Q: The target is a bacterial cyclase: MITLRIEHKVSDYDGWKKAFDNDPINRKKSGVKRYRIYRPTDDENYVIIELDFDNIEQAHSTQIALHKLFGMIEGKLVFGGKTKILTMIEITES

The starting antibody Fv, numbered sequentially along each chain, is: VH: EVQLVQSGAEVKKPGESLKISCKGSGYNFTSSAMGWVRQMPGKGLEWMGYILPFGDFKRYSEKFKVQVTISADKSISTAYLQWSSLKASDTAMYYCARFWSVLDIELTFDVWGQGTLVTVSS VL: DIVMTQTPLSLSVTPGQPASISCRSSQSLLDKDGINYLHWYLQKPGQSPQLLIYEASNRASGVPDRFSGSGSGTDFTLKISRVEAEDVGVYYCMQDIQFSFTFGQGTKVEIK

Structure prediction before any mutation:
Amino acid sequence: MITLRIEHKVSDYDGWKKAFDNDPINRKKSGVKRYRIYRPTDDENYVIIELDFDNIEQAHSTQIALHKLFGMIEGKLVFGGKTKILTMIEITES
Amino acid sequence: EVQLVQSGAEVKKPGESLKISCKGSGYNFTSSAMGWVRQMPGKGLEWMGYILPFGDFKRYSEKFKVQVTISADKSISTAYLQWSSLKASDTAMYYCARFWSVLDIELTFDVWGQGTLVTVSS
Amino acid sequence: DIVMTQTPLSLSVTPGQPASISCRSSQSLLDKDGINYLHWYLQKPGQSPQLLIYEASNRASGVPDRFSGSGSGTDFTLKISRVEAEDVGVYYCMQDIQFSFTFGQGTKVEIK
Repeated sequence: MITLRIEHKVSDYDGWKKAFDNDPINRKKSGVKRYRIYRPTDDENYVIIELDFDNIEQAHSTQIALHKLFGMIEGKLVFGGKTKILTMIEITES
Repeated sequence: EVQLVQSGAEVKKPGESLKISCKGSGYNFTSSAMGWVRQMPGKGLEWMGYILPFGDFKRYSEKFKVQVTISADKSISTAYLQWSSLKASDTAMYYCARFWSVLDIELTFDVWGQGTLVTVSS
Repeated sequence: DIVMTQTPLSLSVTPGQPASISCRSSQSLLDKDGINYLHWYLQKPGQSPQLLIYEASNRASGVPDRFSGSGSGTDFTLKISRVEAEDVGVYYCMQDIQFSFTFGQGTKVEIK
């Protein structure tokens, strides 16, 4: 399982969530199997999104598209977008 | 087939408002950028701005930033270019063109509308 | 803003002869991945612009192979190996590297 982690600031979470829900990347066609959205407990104007993929090529293609998108929308609703492609090493209950 | 169809020619007087349209079909309108380009009579091409409809994200050329408003209605796949008060110097041909899509990031002004001629004279 | 300068601004060509148009940018259009964000358009008389060459050297679909693009960084060239009557019009270079787009002034190509 491959995860693309995305982080950025938002000026308005509800506005951002509406844009996210419009699904501009077409998550199904891009190969996203599921996703998670987090907000830091100490920063309500920051989001972390994790998109899960079966293969790294789909994650990489999505990453490229998102960085171009961030450049096109930077400075209005979304700021300082950054990403990393991750492989899950361990998941364990304690 | 990807097509951009613009509204018809306009003859206006200085001080009047105007909204012209560009309807896209054959592609994902919501996820694709739509740009507007001005061509004054006998002159070259000038980029005015673009919109990404999925989140109403807009960017304007500094020259046009306060002169026009760009908008879109996703429900009818239509982008708009709008003036609140026209000037004679706004007389020009106006083109819409799509260039980028989140689904195909290598597109660059590849499909253009037929143009809308706007004539502003007293 | 990135300034795009075309030379010549006008070109009169005998049918069947080559033509060459230069485009210079005030800043490099080459990105870190080796892609030049420089494109060429033709606007035939009475028509909308049409894409000829994208990313400096790639012909758009349906464009004849007598059109070729070359160059990198700040200096780019469009060549027409044998000009035909249907090639008349105004040629524009355009940059899109910074999400703020600039066209060259245009080069009018006509048959003499």

A: All the structures and effects discussed here are predictions from a model, untested by experiment.

Q: What happens with heavy V102A and L103P?

A: This mutant is predicted to be strongly beneficial and becomes the current lead. In CDR-H3, heavy V102 lies against target P24 and I25, and the smaller alanine keeps only I25. Heavy L103 just grazes target I25 and N26, whereas proline rests against target K29 and S30. Heavy S31 also gains a hydrogen bond to the target D23 backbone. Proline may stiffen the loop in a suitable shape, though either edit could be responsible.

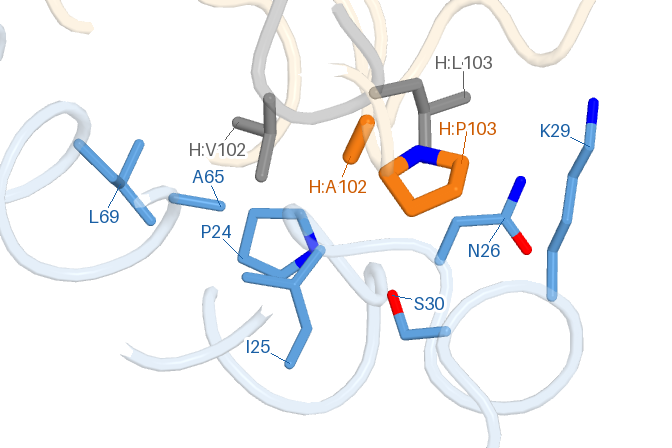
Heavy V102A and L103P near target P24, I25, K29 and S30, with old side chains gray, new ones orange and target residues blue. Throughout, dashed lines are the polar contacts of just the one model drawn; the text goes by what most predictions agree on, which may be fewer bonds.

Q: And heavy A102L with P103E?

A: The pair is predicted to be strongly deleterious. Leucine contacts target P24 and L69 instead of I25, while glutamate meets target N26 instead of K29 and S30, forming no salt bridge with the lysine. Added bulk and the loss of proline's rigidity may seat the loop less well.

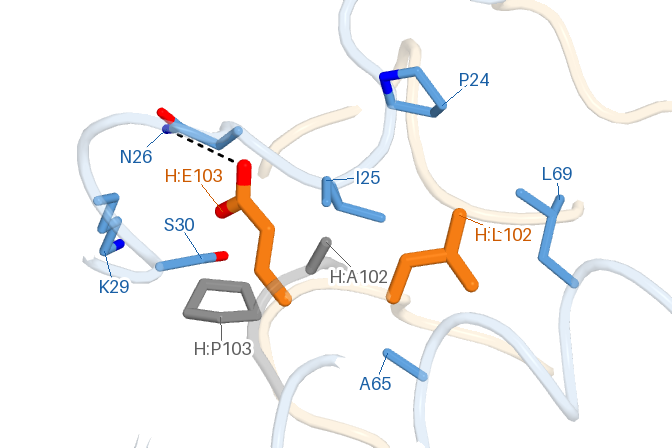
Heavy A102L and P103E beside target P24, I25, N26, K29, S30 and L69.

Q: What about heavy Y50F and F99T?

A: These edits are predicted to be highly deleterious. In the current lead, heavy Y50 in CDR-H2 and heavy F99 in CDR-H3 both touch target M72, and the tyrosine hydrogen-bonds to its backbone. The edits remove a hydroxyl and an aromatic ring, perhaps leaving the methionine less well covered, but the mutant cannot be placed reliably on the target.

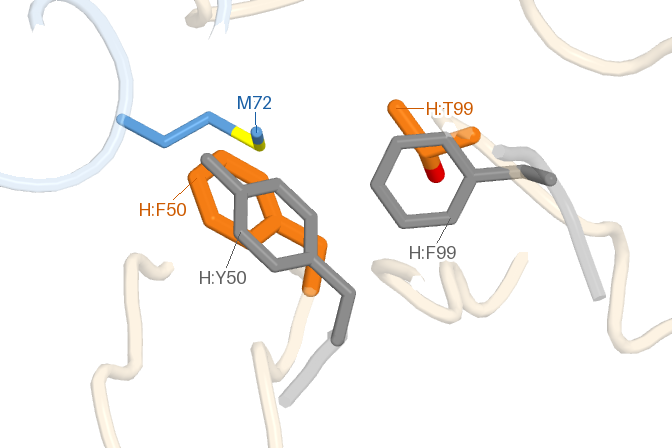
Heavy Y50F and F99T around target M72.

Q: How do heavy F57I and W100V fare?

A: They are predicted to be markedly deleterious. Isoleucine preserves the contacts of heavy F57, in CDR-H2, with target I73, K76 and L77. In CDR-H3, however, heavy W100 lies against target L69 and M72, and valine finds no lasting contact. The binder shifts and loses hydrogen bonds to target N22 and D23. Valine is probably too short to replace the indole ring.

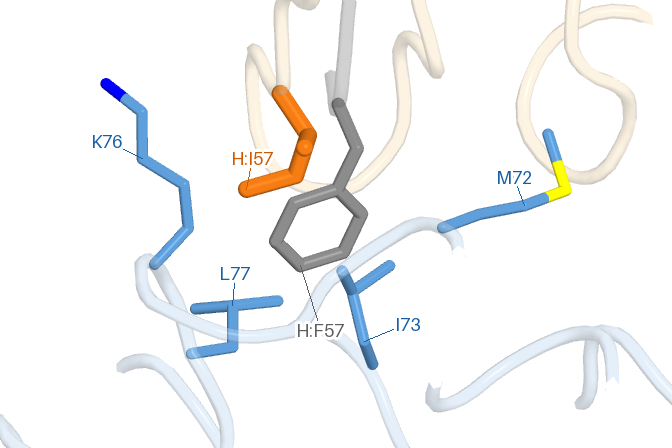
Heavy F57I next to target M72, I73, K76 and L77.

Q: What do heavy F99L and I105L do?

A: Although both CDR-H3 residues stay hydrophobic, the effect is predicted to be strongly deleterious. Heavy L99 only brushes target M72, where phenylalanine sits against it. Heavy L105 keeps the contact with target A65 and the backbone hydrogen bond to target K68, but loses target I64. This suggests that shape matters here as well as hydrophobicity.

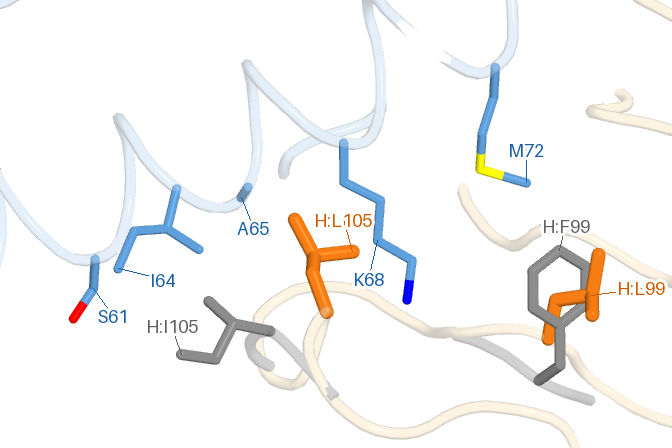
Heavy F99L and I105L with target I64, A65, K68 and M72.

Q: And heavy S31N with F54Y?

A: This mutant is predicted to be deleterious. In CDR-H1, asparagine keeps serine's hydrogen bond to the target D23 backbone and adds one to that of N22. In CDR-H2, tyrosine retains target A19 and P24 but loses L69 and I73, along with its own backbone hydrogen bond to target N22. The added hydroxyl may be a poor match for that hydrophobic patch.

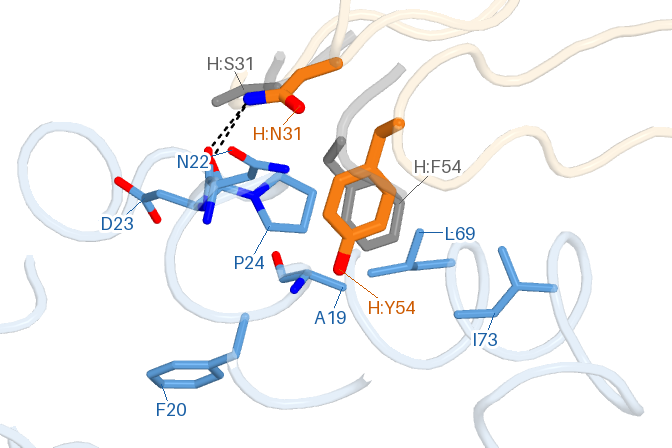
Heavy S31N and F54Y among target A19, N22, D23, P24, L69 and I73.

Q: What comes of heavy F57M and W100L?

A: Together they are predicted to be highly deleterious. Flexible, nonaromatic side chains replace heavy F57, which contacts target I73, K76 and L77, and heavy W100, which contacts target L69 and M72. Leucine may cover too little of the surface under the tryptophan, but with no dependable bound arrangement, the new contacts are unknown.

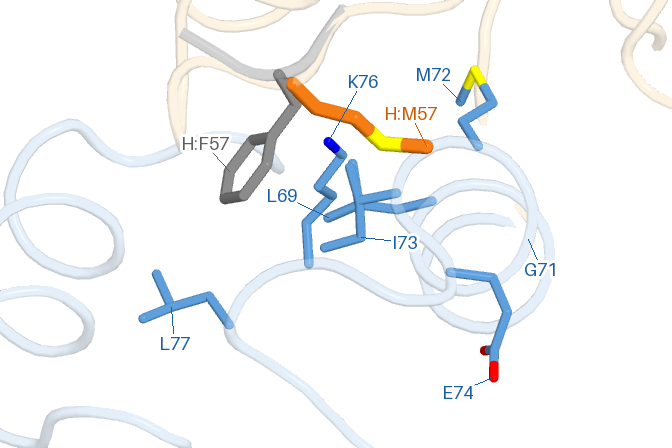
Heavy F57M, overlaid on the current lead's pose, near target M72, I73, K76 and L77.

Q: How about heavy R59W and A102L?

A: The combination is predicted to be strongly deleterious. Heavy R59 in CDR-H2 hydrogen-bonds to the target G71 backbone, and heavy A102 touches target I25. Tryptophan lacks arginine's flexible polar tip, and leucine needs more room than alanine. Either could disturb the fit, although the mutant's placement is too uncertain to show how.

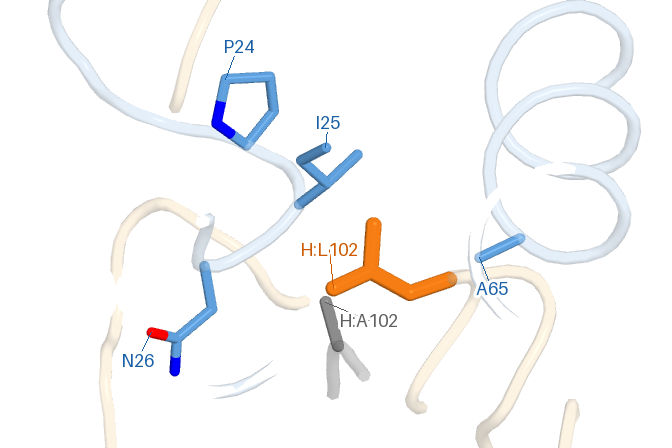
Heavy A102L, overlaid on the current lead's pose, near target P24, I25, N26 and A65.

Q: What happens with heavy G55A and F57V?

A: These CDR-H2 edits are predicted to be strongly beneficial, and they join heavy V102A and L103P in the current lead. Glycine grazes target A19, and alanine grazes L77 as well. Valine keeps phenylalanine's contact with target K76 but gives up I73 and L77. Elsewhere, heavy W100 gains a hydrogen bond to the target P24 backbone and a contact with target A65, while heavy S31 and Y50 lose their hydrogen bonds to target D23 and M72, respectively. The local contacts hardly explain the gain, which may come from the loops settling differently.

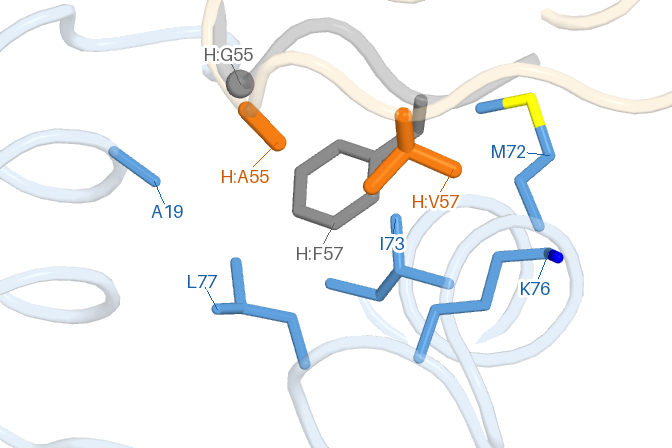
Heavy G55A and F57V beside target A19, I73, K76 and L77.

Q: And heavy K58T with S101V?

A: That mutant is predicted to be markedly deleterious. Heavy position 58 in CDR-H2 only skims target K76 as lysine or threonine, and heavy position 101 in CDR-H3 has no persistent contact before or after. Yet two salt bridges disappear, from heavy D104 to target K29 and from heavy E106 to target K68. An indirect change in CDR-H3 shape is a plausible cause.

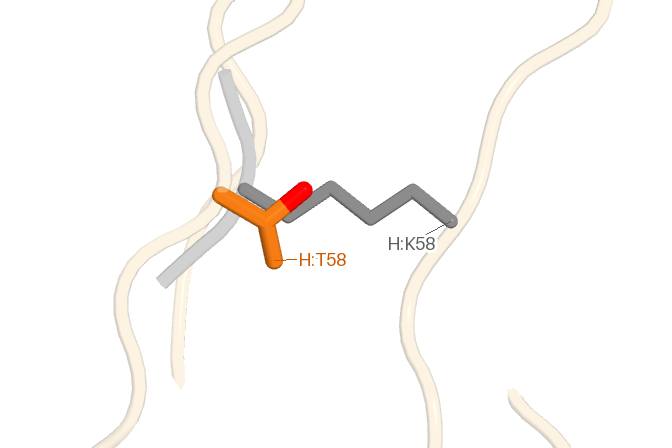
Heavy K58T, with no target residue near enough to be drawn.

Q: What about heavy L52A with light I97L?

A: The pair is predicted to be deleterious. Heavy L52 in CDR-H2 rests on target M72, which alanine fails to reach. Light position 97 in CDR-L3 makes no stable contact either way. Heavy F54 picks up target M72, but heavy L107 loses it, so the packing around the methionine may be rearranged for the worse.

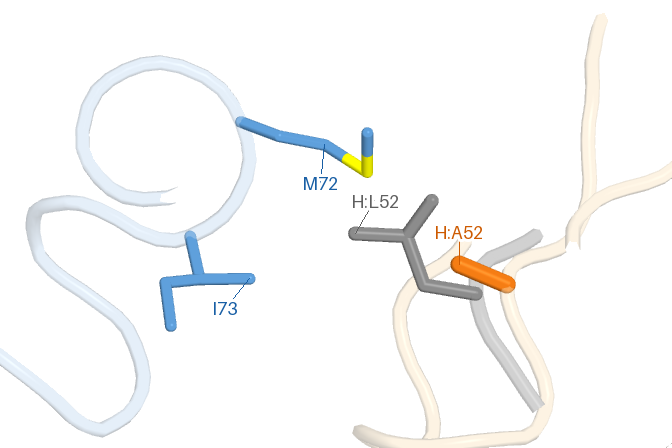
Heavy L52A near target M72 and I73.

Q: How do heavy S101V and light D33F fare?

A: They are predicted to be strongly deleterious. Light D33 in CDR-L1 contacts target I64 and H67 and hydrogen-bonds to the histidine. Phenylalanine touches both and adds target Q63, but cannot form that bond. Heavy V101, unlike serine, meets target P24. The binder shifts, and heavy W100 loses its hydrogen bond to target P24 and its contact with target A65. The added hydrophobic contact apparently fails to repay these losses.

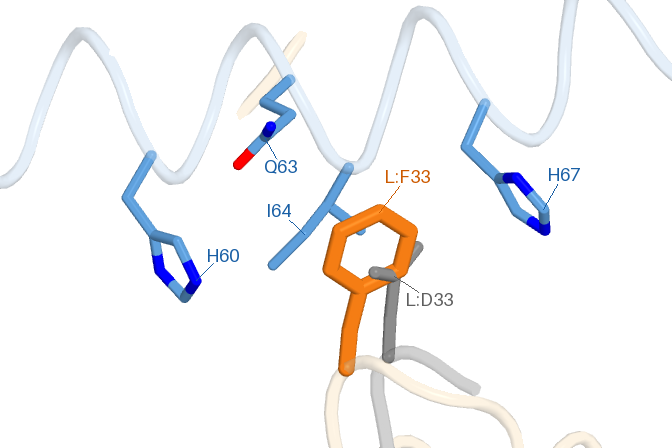
Light D33F with target H60, Q63, I64 and H67.

Q: What do heavy A55M and W100V do?

A: Their effect is predicted to be highly deleterious. Methionine reaches target I73 and L77, where alanine makes only glancing contact with A19 and L77. But valine loses everything heavy W100 provides: contacts with target A65, K68, L69 and M72, and the hydrogen bond to P24. Heavy S31 and F54 also lose their hydrogen bonds to target N22. Removing the tryptophan probably outweighs anything the methionine adds.

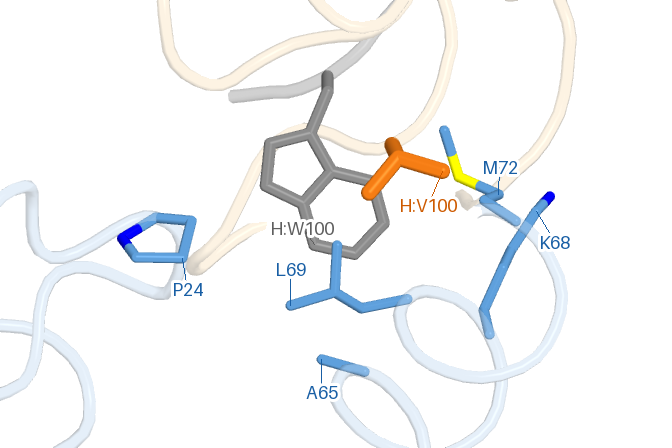
Heavy W100V among target P24, A65, K68, L69 and M72.

Q: And heavy S101V with light Y37E?

A: This mutant is predicted to be deleterious. Light Y37 in CDR-L1 lies against target K68, and glutamate turns that contact into a salt bridge. Heavy V101, like serine, has no lasting contact, but heavy D104 loses its salt bridge to target K29 and heavy E106 leaves target A65. Every mutant with heavy S101V fares poorly, hinting that the branched side chain disturbs CDR-H3.

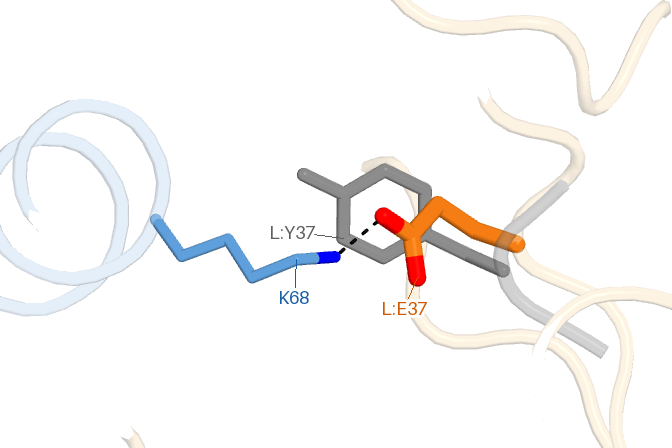
Light Y37E beside target K68.

Q: What about heavy W100V with light K32E?

A: These edits are predicted to be strongly deleterious. Light position 32 in CDR-L1 holds no stable contact with either charge. Valine again forfeits the tryptophan's contacts, from target P24 across to M72. Heavy E106 also loses its salt bridge to target K68, and heavy L107 leaves target M72, suggesting that the tryptophan helps position the rest of its loop.

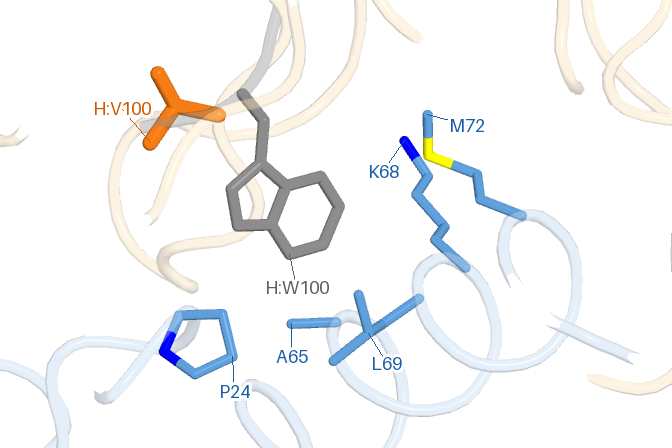
Heavy W100V facing target P24, A65, K68, L69 and M72.

Q: Which design is best overall?

A: It is the one carrying heavy G55A, F57V, V102A and L103P. Together these are predicted to be strongly beneficial relative to the start, and the interface is modelled with confidence.

Its sequence is: VH: EVQLVQSGAEVKKPGESLKISCKGSGYNFTSSAMGWVRQMPGKGLEWMGYILPFADVKRYSEKFKVQVTISADKSISTAYLQWSSLKASDTAMYYCARFWSAPDIELTFDVWGQGTLVTVSS VL: DIVMTQTPLSLSVTPGQPASISCRSSQSLLDKDGINYLHWYLQKPGQSPQLLIYEASNRASGVPDRFSGSGSGTDFTLKISRVEAEDVGVYYCMQDIQFSFTFGQGTKVEIK

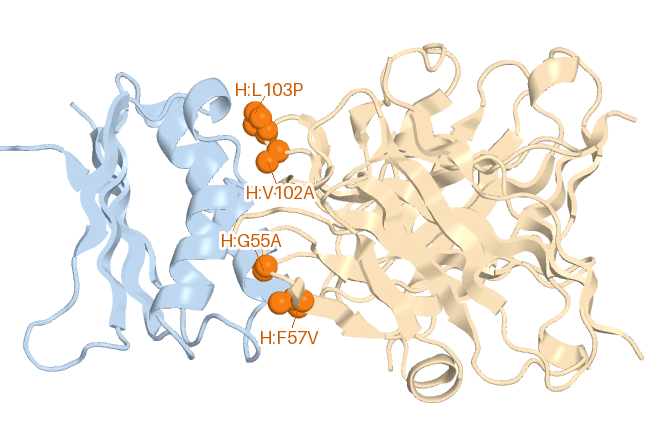
The whole final complex, with the target pale blue, the binder pale orange and the side chains of heavy G55A, F57V, V102A and L103P as orange spheres.

Q: What does this target want from a binder?

A: The predictions favor close hydrophobic cover of target P24, L69 and M72. The large aromatics heavy W100 and F54 span from target P24 to L69, while heavy L52, F99, W100 and L107 and light F99 surround target M72. Polar partners border this core: heavy E106 and light E55 pair with target K68, heavy D104 with target K29, light D33 with target H67, and heavy S31 with the target N22 backbone.

They also favor compact residues nearby, with alanine at heavy 55 and 102, valine at heavy 57 and proline at heavy 103. They disfavor shrinking heavy W100, trimming the side chains around target M72, placing leucine at heavy 102 or valine at heavy 101, adding a hydroxyl to heavy F54, and trading the hydrogen bond of light D33 for bulk. Because the edits come in pairs, each single-position preference remains an inference.